Designing a nanobody against a PadR-family regulator

The target is a PadR-family transcriptional regulator from Acidobacteriota.

Target sequence: MEPLSEAVLFILLSLAEQPRHGYSILKDVEEMSAGRVLLSTGTLYGALRRLLEDRWIERVKQQDTTRGKVAYRLTGSGLTRVQHEMERMKHITRLARVRVAAKEA

Starting nanobody, numbered sequentially rather than by an antibody scheme: QVQLQESGGGLVQPGGSLRLSCIASGRTISNGSMGWFRQVPGKERTFVSGIYWSDGETYYVNSVKGRFTISRDRAKNTVYLQMNSLKPEDTAVYYCAAMDDDELKDYWGQGTQVTVSS

The two are predicted to dock like this:
């Protein structure tokens, strides 16, 4: 399975915390990344379309929304995909520590 | 197909105010929102403020909260950004955007320059 892009990873992390509308996702990703990841609406919508197709997220109607307002939430399979990505990053970090420590010696 | 036209930009002193307008025409977006983004030369467009069309819920980036107010007039298909207490850091090209949540597609205006300088 290919690594997630940075933008996709942050979108999934944002939705792991709670269901969110599109503007809320944009704001949360900017905050989580300390301004390093700034999503355009085109990037957000492209990612949302793909994540919906893969069934890693789903549309929901929230209690505080009217007809026509859309929120998204992470599915069980989406959570599994995030967890797989976390394990990949743990592995890379472990390798890096060994290789960097050997160089410093 | 949605067309957006911004107006209201200009040159203003620090502490001053401007009101931006954006008129939408063409297809009606029934499930979506409108908002404002801004761009400083050499950088990507960034979110400023947005408003959901159906219920009027608003969102702001933290740097403009309390200073900027977004509003809409559904009868005129127009969104407004009242910008108060302007700072030099607010200098940018401001773009109106419309977001269609059914199609997952965005539409953009051509931009209006806002310059905050002594």
């Amino acid at each position: 399975m290919e690594p997630l892009s940075e933008a996709v990873l942050f979108i999934l992390l944002s939705l792991a915390e709670q269901p969110r509308h599109g503007y809320s996702i944009l704001k949360d990703v900017e905050e989580m990344s300390a301004g390093r990841v700034l999503l355009s609406t085109g990037t957000l919508y492209g990612a949302l379309r793909r994540l919906l197709e893969d069934r890693w997220i789903e549309r929901v109607k929230q209690q505080d929304t009217t007809r026509g307002k859309v929120a998204y939430r992470l599915t069980g399979s989406g959570l599994t995909r995030v967890q797989h990505e976390m394990e990949r990053m743990k592995h890379i970090t472990r390798l890096a520590r060994v290789r960097v420590a050997a160089k410093e010696a | 197909q949605v067309q957006l036209q911004e107006s209201g930009g200009g040159l203003v002193q620090p502490g001053g105010s401007l009101r931006l307008s954006c008129i939408a025409s063409g297809r009606t977006i029934s499930n979506g929102s409108m908002g404002w983004f801004r761009q400083v030369p050499g950088k990507e467009r960034t979110f400023v403020s947005g408003i959901y069309w159906s219920d009027g819920e608003t969102y702001y980036v933290n740097s403009v909260k309390g200073r900027f107010t977004i509003s809409r007039d559904r009868a005129k298909n127009t969104v407004y950004l009242q910008m108060n207490s302007l700072k030099p850091e607010d200098t940018a090209v401001y773009y109106c955007a419309a977001m269609d949540d059914d199609e997952l597609k965005d539409y953009w205006g051509q931009g209006t320059q806002v310059t905050v300088s002594s």

Every structure and every verdict on binding here comes from computed prediction, not measurement.

With the starting nanobody as the template, what does Tyr52→Phe + Met99→Glu do?

Prediction: Affinity is lower. In CDR2, Tyr52 lies against target His21, Tyr23 and Lys69 and hydrogen-bonds to the Gly22 backbone, while Met99 in CDR3 touches target Tyr23, Thr41 and Tyr45. The candidate removes a hydroxyl and adds a charge, but it has no reliable pose to show which matters.

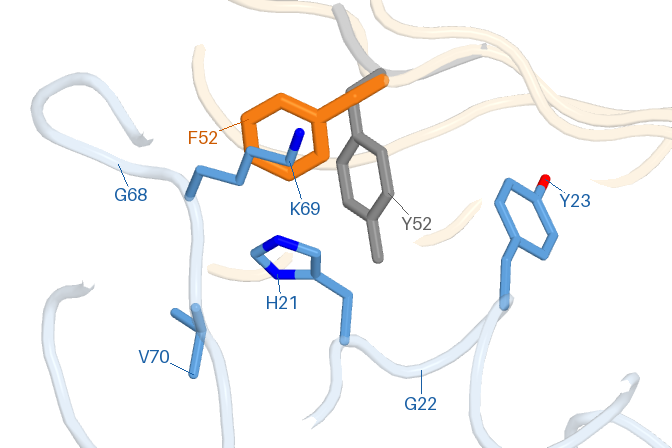
Tyr52→Phe overlaid on the template's pose near target His21, Tyr23 and Lys69, with the old side chain gray, the new one orange and target residues blue. Only one of the repeated predictions is pictured each time, with dashes for its possible hydrogen bonds; only those that persist from model to model count as bonds in the text.

How does Tyr59→Gly + Glu103→Tyr + Leu104→Phe compare?

Prediction: It scores below the template. Tyr59 in CDR2 covers target Tyr23 and Ser24, which glycine has no side chain to do. In CDR3, Glu103 and Leu104 hydrogen-bond through their backbones to target Arg49, and Leu104 also rests against it and Tyr45. The new placement is uncertain, so either region could be responsible.

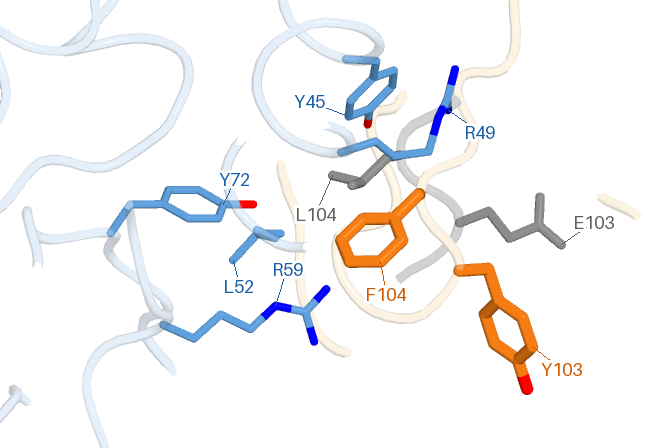
Leu104→Phe and Glu103→Tyr near target Tyr45 and Arg49.

What follows from Met34→Gln + Asp55→Trp + Asp106→Leu?

Prediction: Expected affinity is lower, and no convincing complex emerges. Asp55 in CDR2 forms a salt bridge with target Lys69, and Asp106 in CDR3 hydrogen-bonds to target Thr41 and the Gly42 backbone. Neither replacement can take over those polar roles. Met34 in CDR1 bonds to target Tyr23 through its backbone, making its part harder to judge.

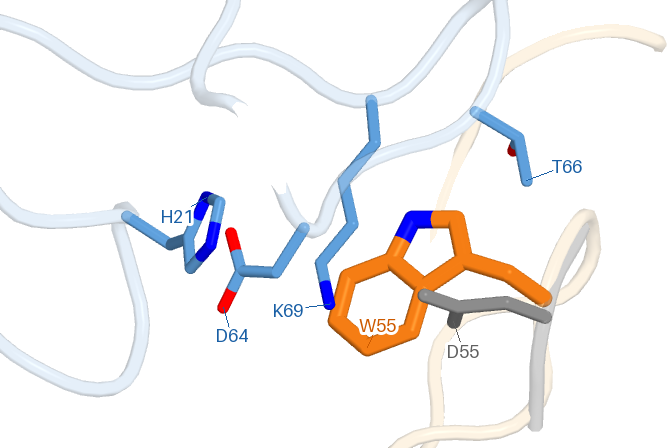
Asp55→Trp overlaid on the template's pose near target Thr66 and Lys69.

Where does Asn31→Phe + Tyr59→Arg + Asp100→Phe stand?

Prediction: Below the template. Asn31 in CDR1 sits against the target loop at Gly68 and Val70, and Asp100 in CDR3 only grazes target Tyr45. Two new rings may crowd these sites, and arginine brings a positive charge toward the helix carrying target Lys27. Without a dependable pose, both ideas remain guesses.

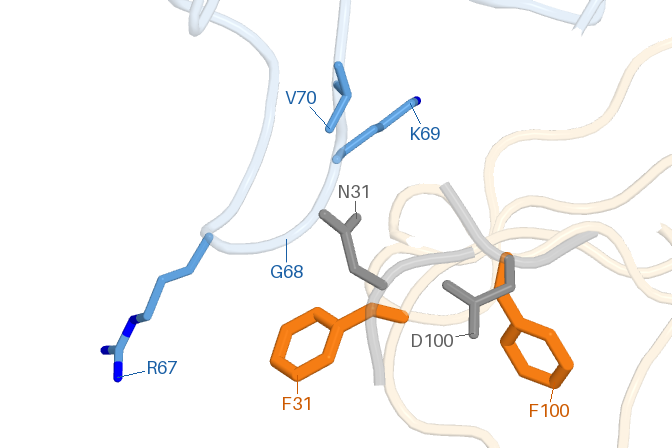
Asn31→Phe and Asp100→Phe overlaid on the template's pose near target Gly68 and Val70.

What about Ser33→Thr + Gly50→Ala?

Prediction: The pair scores below the template. Ser33 in CDR1 presses against target Tyr23, and Gly50 in CDR2 brushes the same residue. Each change adds just a methyl group, yet the binding geometry becomes uncertain, suggesting that the space around this tyrosine is sensitive to shape.

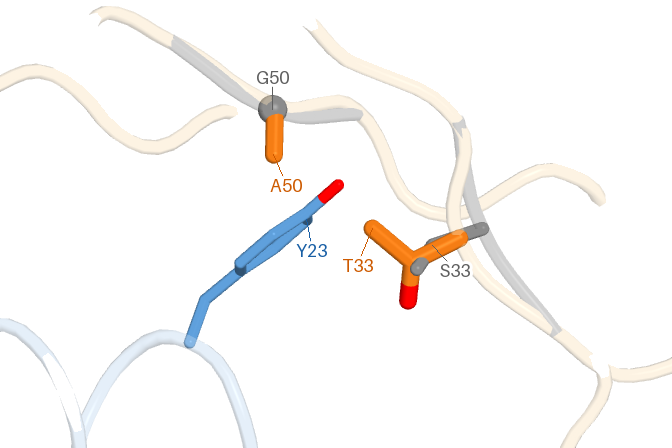
Ser33→Thr and Gly50→Ala overlaid on the template's pose beside target Tyr23.

What is the effect of Asp101→Leu?

Prediction: Affinity is lower, with no clear docking position. Asp101 in CDR3 hydrogen-bonds to target Tyr45 and touches Val70. Leucine might seem a natural neighbor for valine, but the result suggests that a bulkier, wholly nonpolar side chain fits this spot poorly.

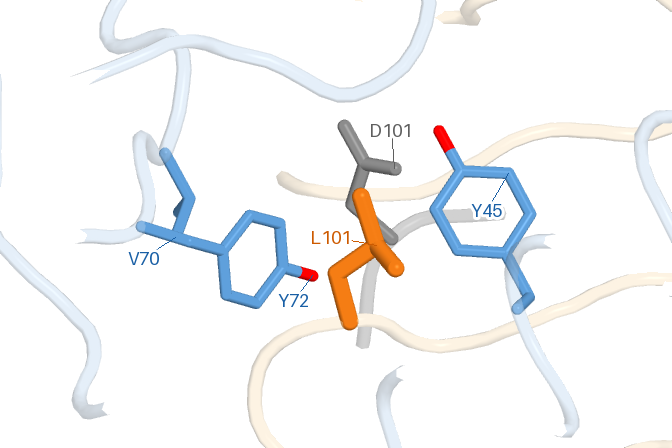
Asp101→Leu near target Tyr45, Val70 and Tyr72.

How does Met99→Glu fare alone?

Prediction: It scores below the template and lacks a reliable pose. Methionine offers a flexible, nonpolar surface to target Tyr23, Thr41 and Tyr45. A charge in such a site needs well-placed hydrogen-bond partners, which glutamate may be unable to reach in this template.

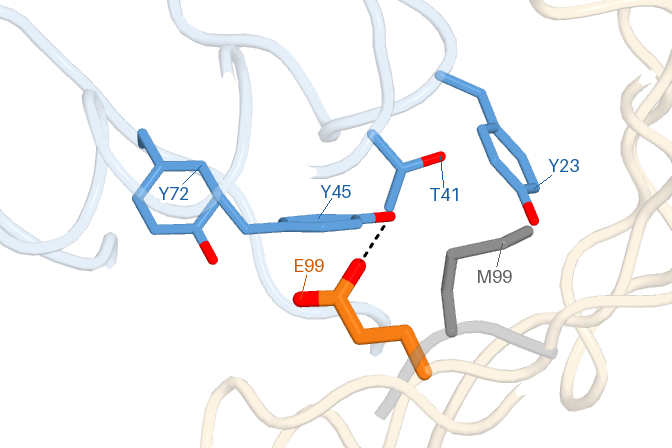
Met99→Glu among target Tyr23, Thr41 and Tyr45.

What happens with Asp55→Pro?

Prediction: Computed affinity is lower. Proline cannot keep the salt bridge to target Lys69, and it also restricts the CDR2 backbone. Either could explain why the candidate finds no settled position on the target.

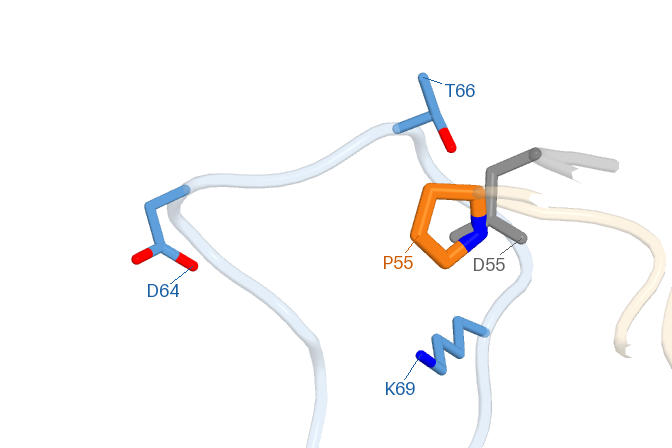
Asp55→Pro near target Asp64, Thr66 and Lys69.

How does Gly50→Trp + Ser54→Trp + Leu104→Trp score?

Prediction: Below the template, with its placement unresolved. Gly50 skims target Tyr23, Ser54 in CDR2 skims target Arg67 and Lys69, and Leu104 fits against target Tyr45 and Arg49. Light contact need not mean spare room, and any of the three tryptophans could be too large.

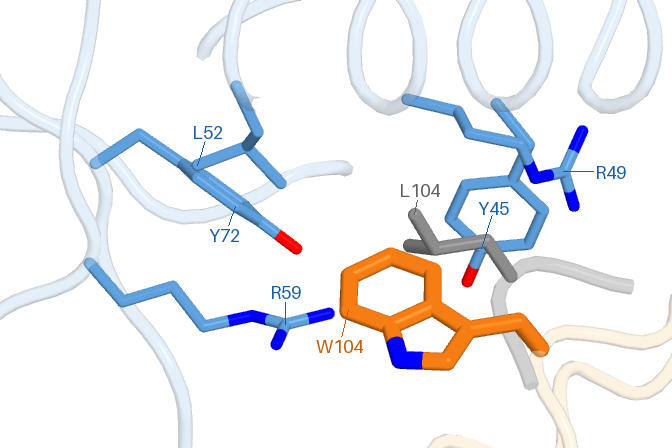
Leu104→Trp overlaid on the template's pose near target Tyr45 and Arg49.

What does Asn31→Arg + Ser33→Thr + Tyr52→Asp bring?

Prediction: Lower affinity, and no trustworthy pose. Aspartate gives up the ring that Tyr52 lays against target His21, Tyr23 and Lys69. Arginine adds positive charge beside a target loop already holding Arg67 and Lys69, and threonine adds a branch beside target Tyr23. Their effects cannot be separated.

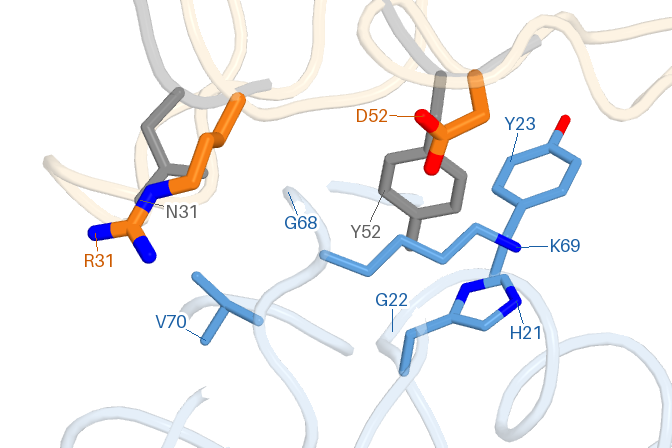
Tyr52→Asp and Asn31→Arg near target His21, Tyr23 and Lys69.

How does Asp55→Glu + Glu57→Gln affect binding?

Prediction: Modelled affinity is lower, and the pose is in doubt. Both CDR2 acids form salt bridges with target Lys69. Lengthening one and neutralizing the other looks conservative, but this pairing may depend on reach, on having two charges, or on both.

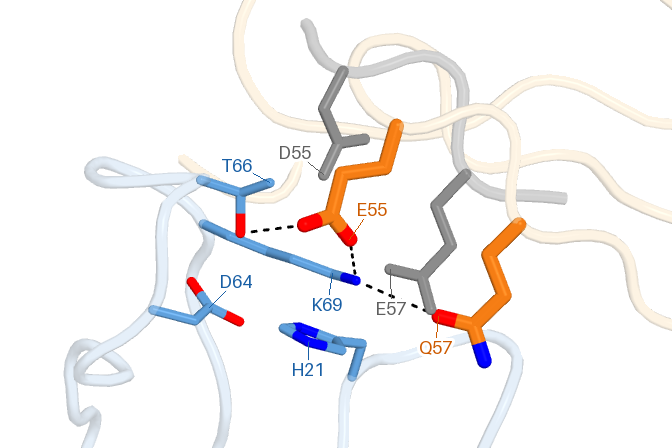
Asp55→Glu and Glu57→Gln near target His21 and Lys69.

What comes of Met34→Phe + Gly50→Val + Ile51→Phe?

Prediction: The candidate scores below the template, with no credible placement. All three positions border target Tyr23, Met34 through a backbone hydrogen bond and the two CDR2 residues through faint contact. Added bulk could crowd the tyrosine or disturb the nanobody's own core.

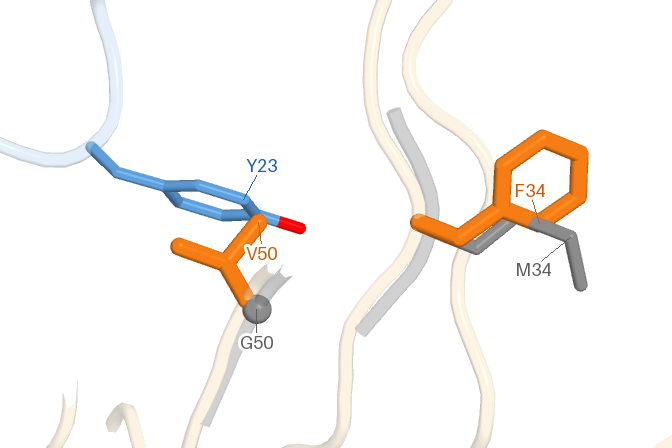
Gly50→Val and Met34→Phe overlaid on the template's pose beside target Tyr23.

And Asn31→Thr + Ile51→Val + Lys105→Tyr?

Prediction: Affinity is lower. Asn31 meets target Gly68 and Val70, whereas Ile51 only brushes target Tyr23 and Lys105 in CDR3 only brushes Tyr45. The candidate yields no dependable pose, and these modest contacts do not explain why.

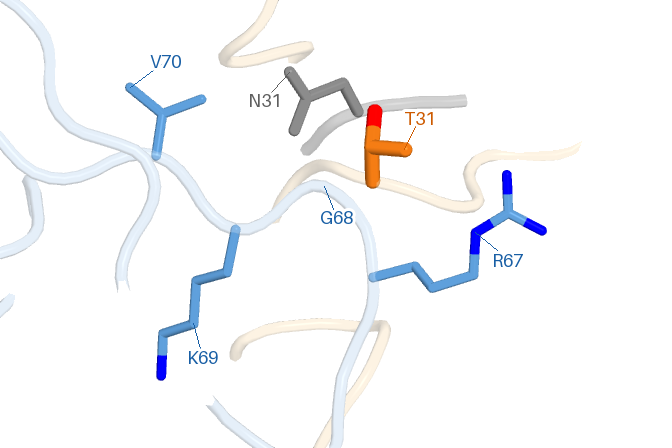
Asn31→Thr beside the target loop from Arg67 to Val70.

What does Tyr59→Ile + Met99→Glu + Asp101→Ser do?

Prediction: Affinity is higher, and this candidate becomes the template. Ile59 keeps the contacts with target Tyr23 and Ser24 and adds Lys27, plausibly because its hydrocarbon surface suits the lysine's nonpolar stem. Glu99 stays against target Tyr23 and Tyr45 but leaves Thr41. Ser101 still touches target Val70, and trades the hydrogen bond to Tyr45 for one from its backbone to target Arg59.

Elsewhere, the binder's framework Phe37 gains contact with target Tyr23 and Leu26, while the hydrogen bonds from binder Met34, Gly35 and Tyr52 disappear. Met99→Glu scores below the starting design on its own, so its effect may depend on its companions, perhaps on removing the nearby charge of Asp101. No single change can take the credit.

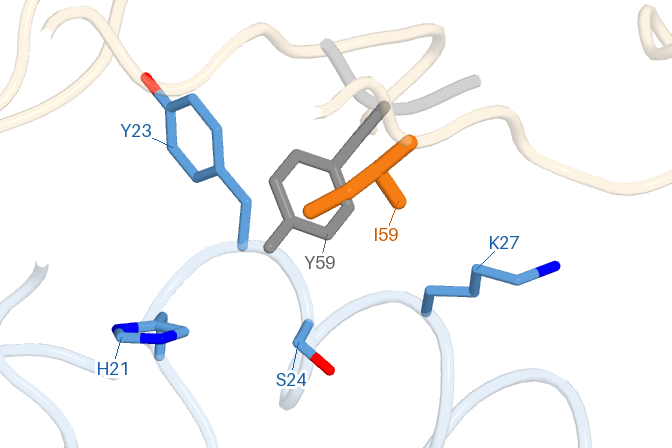
Tyr59→Ile beside target Tyr23, Ser24 and Lys27.

How does Met34→Tyr + Gly35→Ile + Ala98→Trp compare with this template?

Prediction: It scores far below, without a reliable pose. The two CDR1 residues and Ala98 in CDR3 each touch target Tyr23 only lightly. Enlarging all three probably closes the space the tyrosine occupies or strains the nanobody's fold.

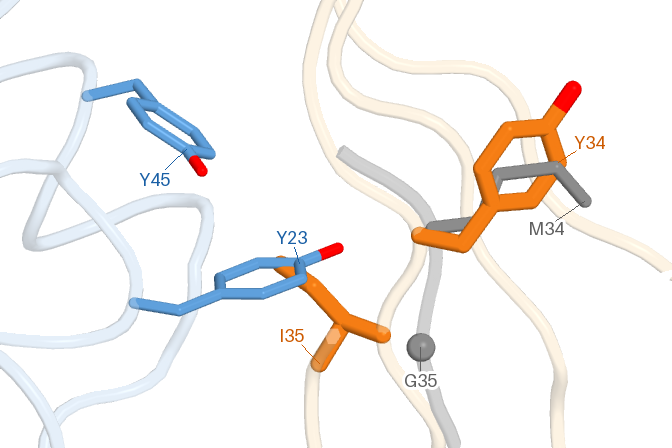
Gly35→Ile and Met34→Tyr overlaid on the template's pose near target Tyr23 and Tyr45.

What is the result of Asp106→Ser?

Prediction: Expected affinity is higher, so the change joins the template. Serine keeps the hydrogen bond to target Thr41, showing that this modelled contact needs no charge. Target Tyr23 gains hydrogen bonds from binder Glu99 and the Gly35 backbone, and its own backbone gains one from binder Tyr52. Framework Trp108 loses contact with target Thr41. A smaller, neutral side chain may let the acid-rich CDR3 settle more favorably.

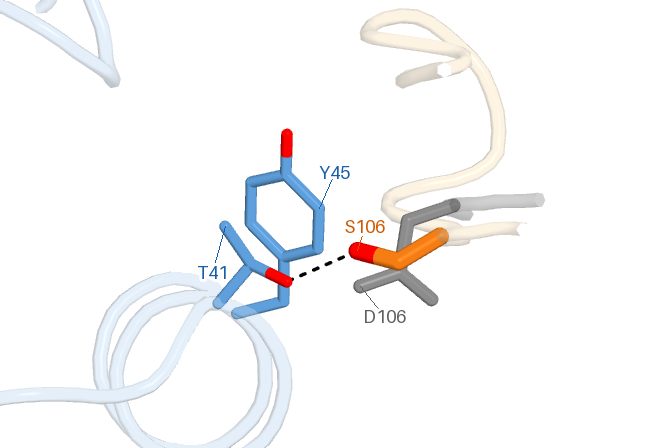
Asp106→Ser near target Thr41 and Tyr45.

Where does Gly50→Glu + Ser101→Val + Leu104→Gln land?

Prediction: Far below the template, with no convincing complex. Glutamate puts bulk and charge next to target Tyr23, valine makes position 101 nonpolar beside target Val70, and glutamine replaces the leucine surface against target Tyr45 and Arg49. Any of these could contribute.

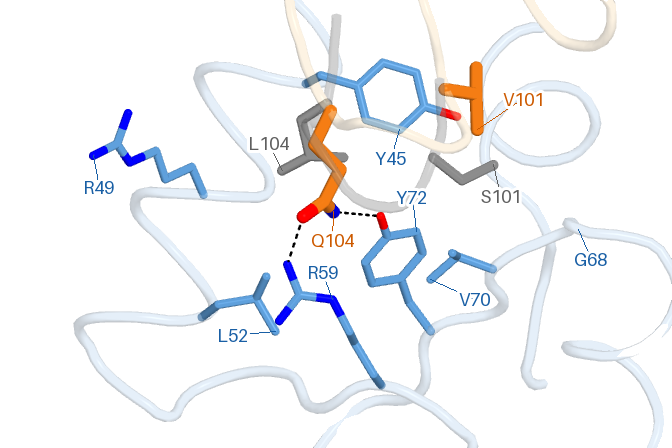
Leu104→Gln and Ser101→Val near target Tyr45, Arg49 and Val70.

What about Ser30→Met + Ser33→Pro, both in CDR1?

Prediction: The candidate scores above the template and replaces it. Ser30 has no consistent contact, whereas Met30 just reaches target Arg67 and Gly68. Pro33 lies against target Tyr23 as serine does, while the hydrogen bonds from binder Gly35 and Tyr52 to that residue are lost. The contacts alone do not explain the gain. Proline may stiffen the loop and offer a nonpolar face to the tyrosine, but neither change is tested alone.

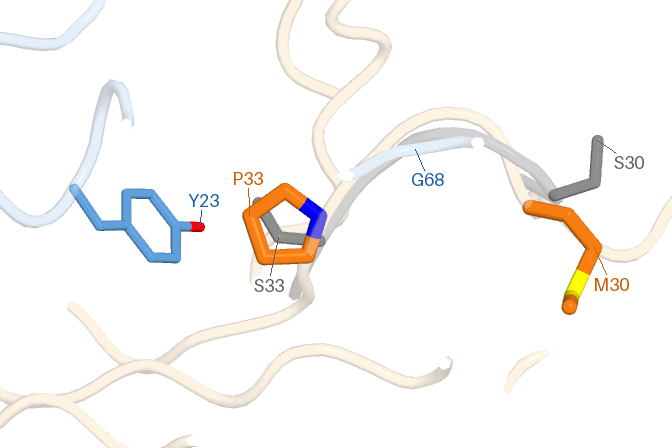
Ser33→Pro and Ser30→Met near target Tyr23 and Gly68.

The best design overall carries Ser30→Met + Ser33→Pro + Tyr59→Ile + Met99→Glu + Asp101→Ser + Asp106→Ser. Its predicted affinity is far higher than the starting nanobody's, and its interface is modelled with confidence.

Final sequence: QVQLQESGGGLVQPGGSLRLSCIASGRTIMNGPMGWFRQVPGKERTFVSGIYWSDGETIYVNSVKGRFTISRDRAKNTVYLQMNSLKPEDTAVYYCAAEDSDELKSYWGQGTQVTVSS

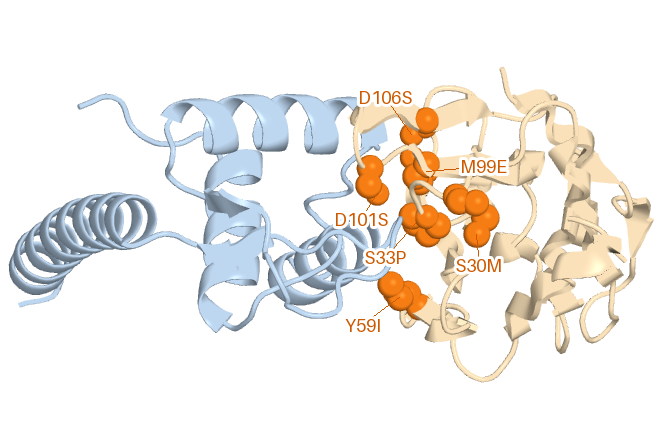
The whole final complex, with the target pale blue, the binder pale orange and side chains that differ from the start as orange spheres.

The predictions favor a binder built around target Tyr23. Binder Pro33, Phe37, Phe47 and Ile59 give it ring and hydrocarbon surfaces, and Glu99 hydrogen-bonds to both it and target Tyr45, although that glutamate appears to work only with suitable neighbors. The two phenylalanines also meet target Leu26. The framework extends the interface further, with Thr46 against target Leu38, the Tyr60 backbone bonded to target Lys27, and Asn62 bonded to target Lys27 and Glu31.

At target Lys69, the predictions favor keeping the binder's acids Asp55 and Glu57 and the ring of Tyr52. In CDR3 they favor small polar residues, Ser101 beside target Val70 and Ser106 bonded to target Thr41, along with Leu104 against target Tyr45 and Arg49 and backbone bonds from positions 103 and 104 to that arginine.

They disfavor disrupting the Lys69 salt bridges, making binder position 101 nonpolar, and adding bulk at binder positions 34, 35, 50 and 98 around target Tyr23, though the evidence on bulk comes only from combined changes.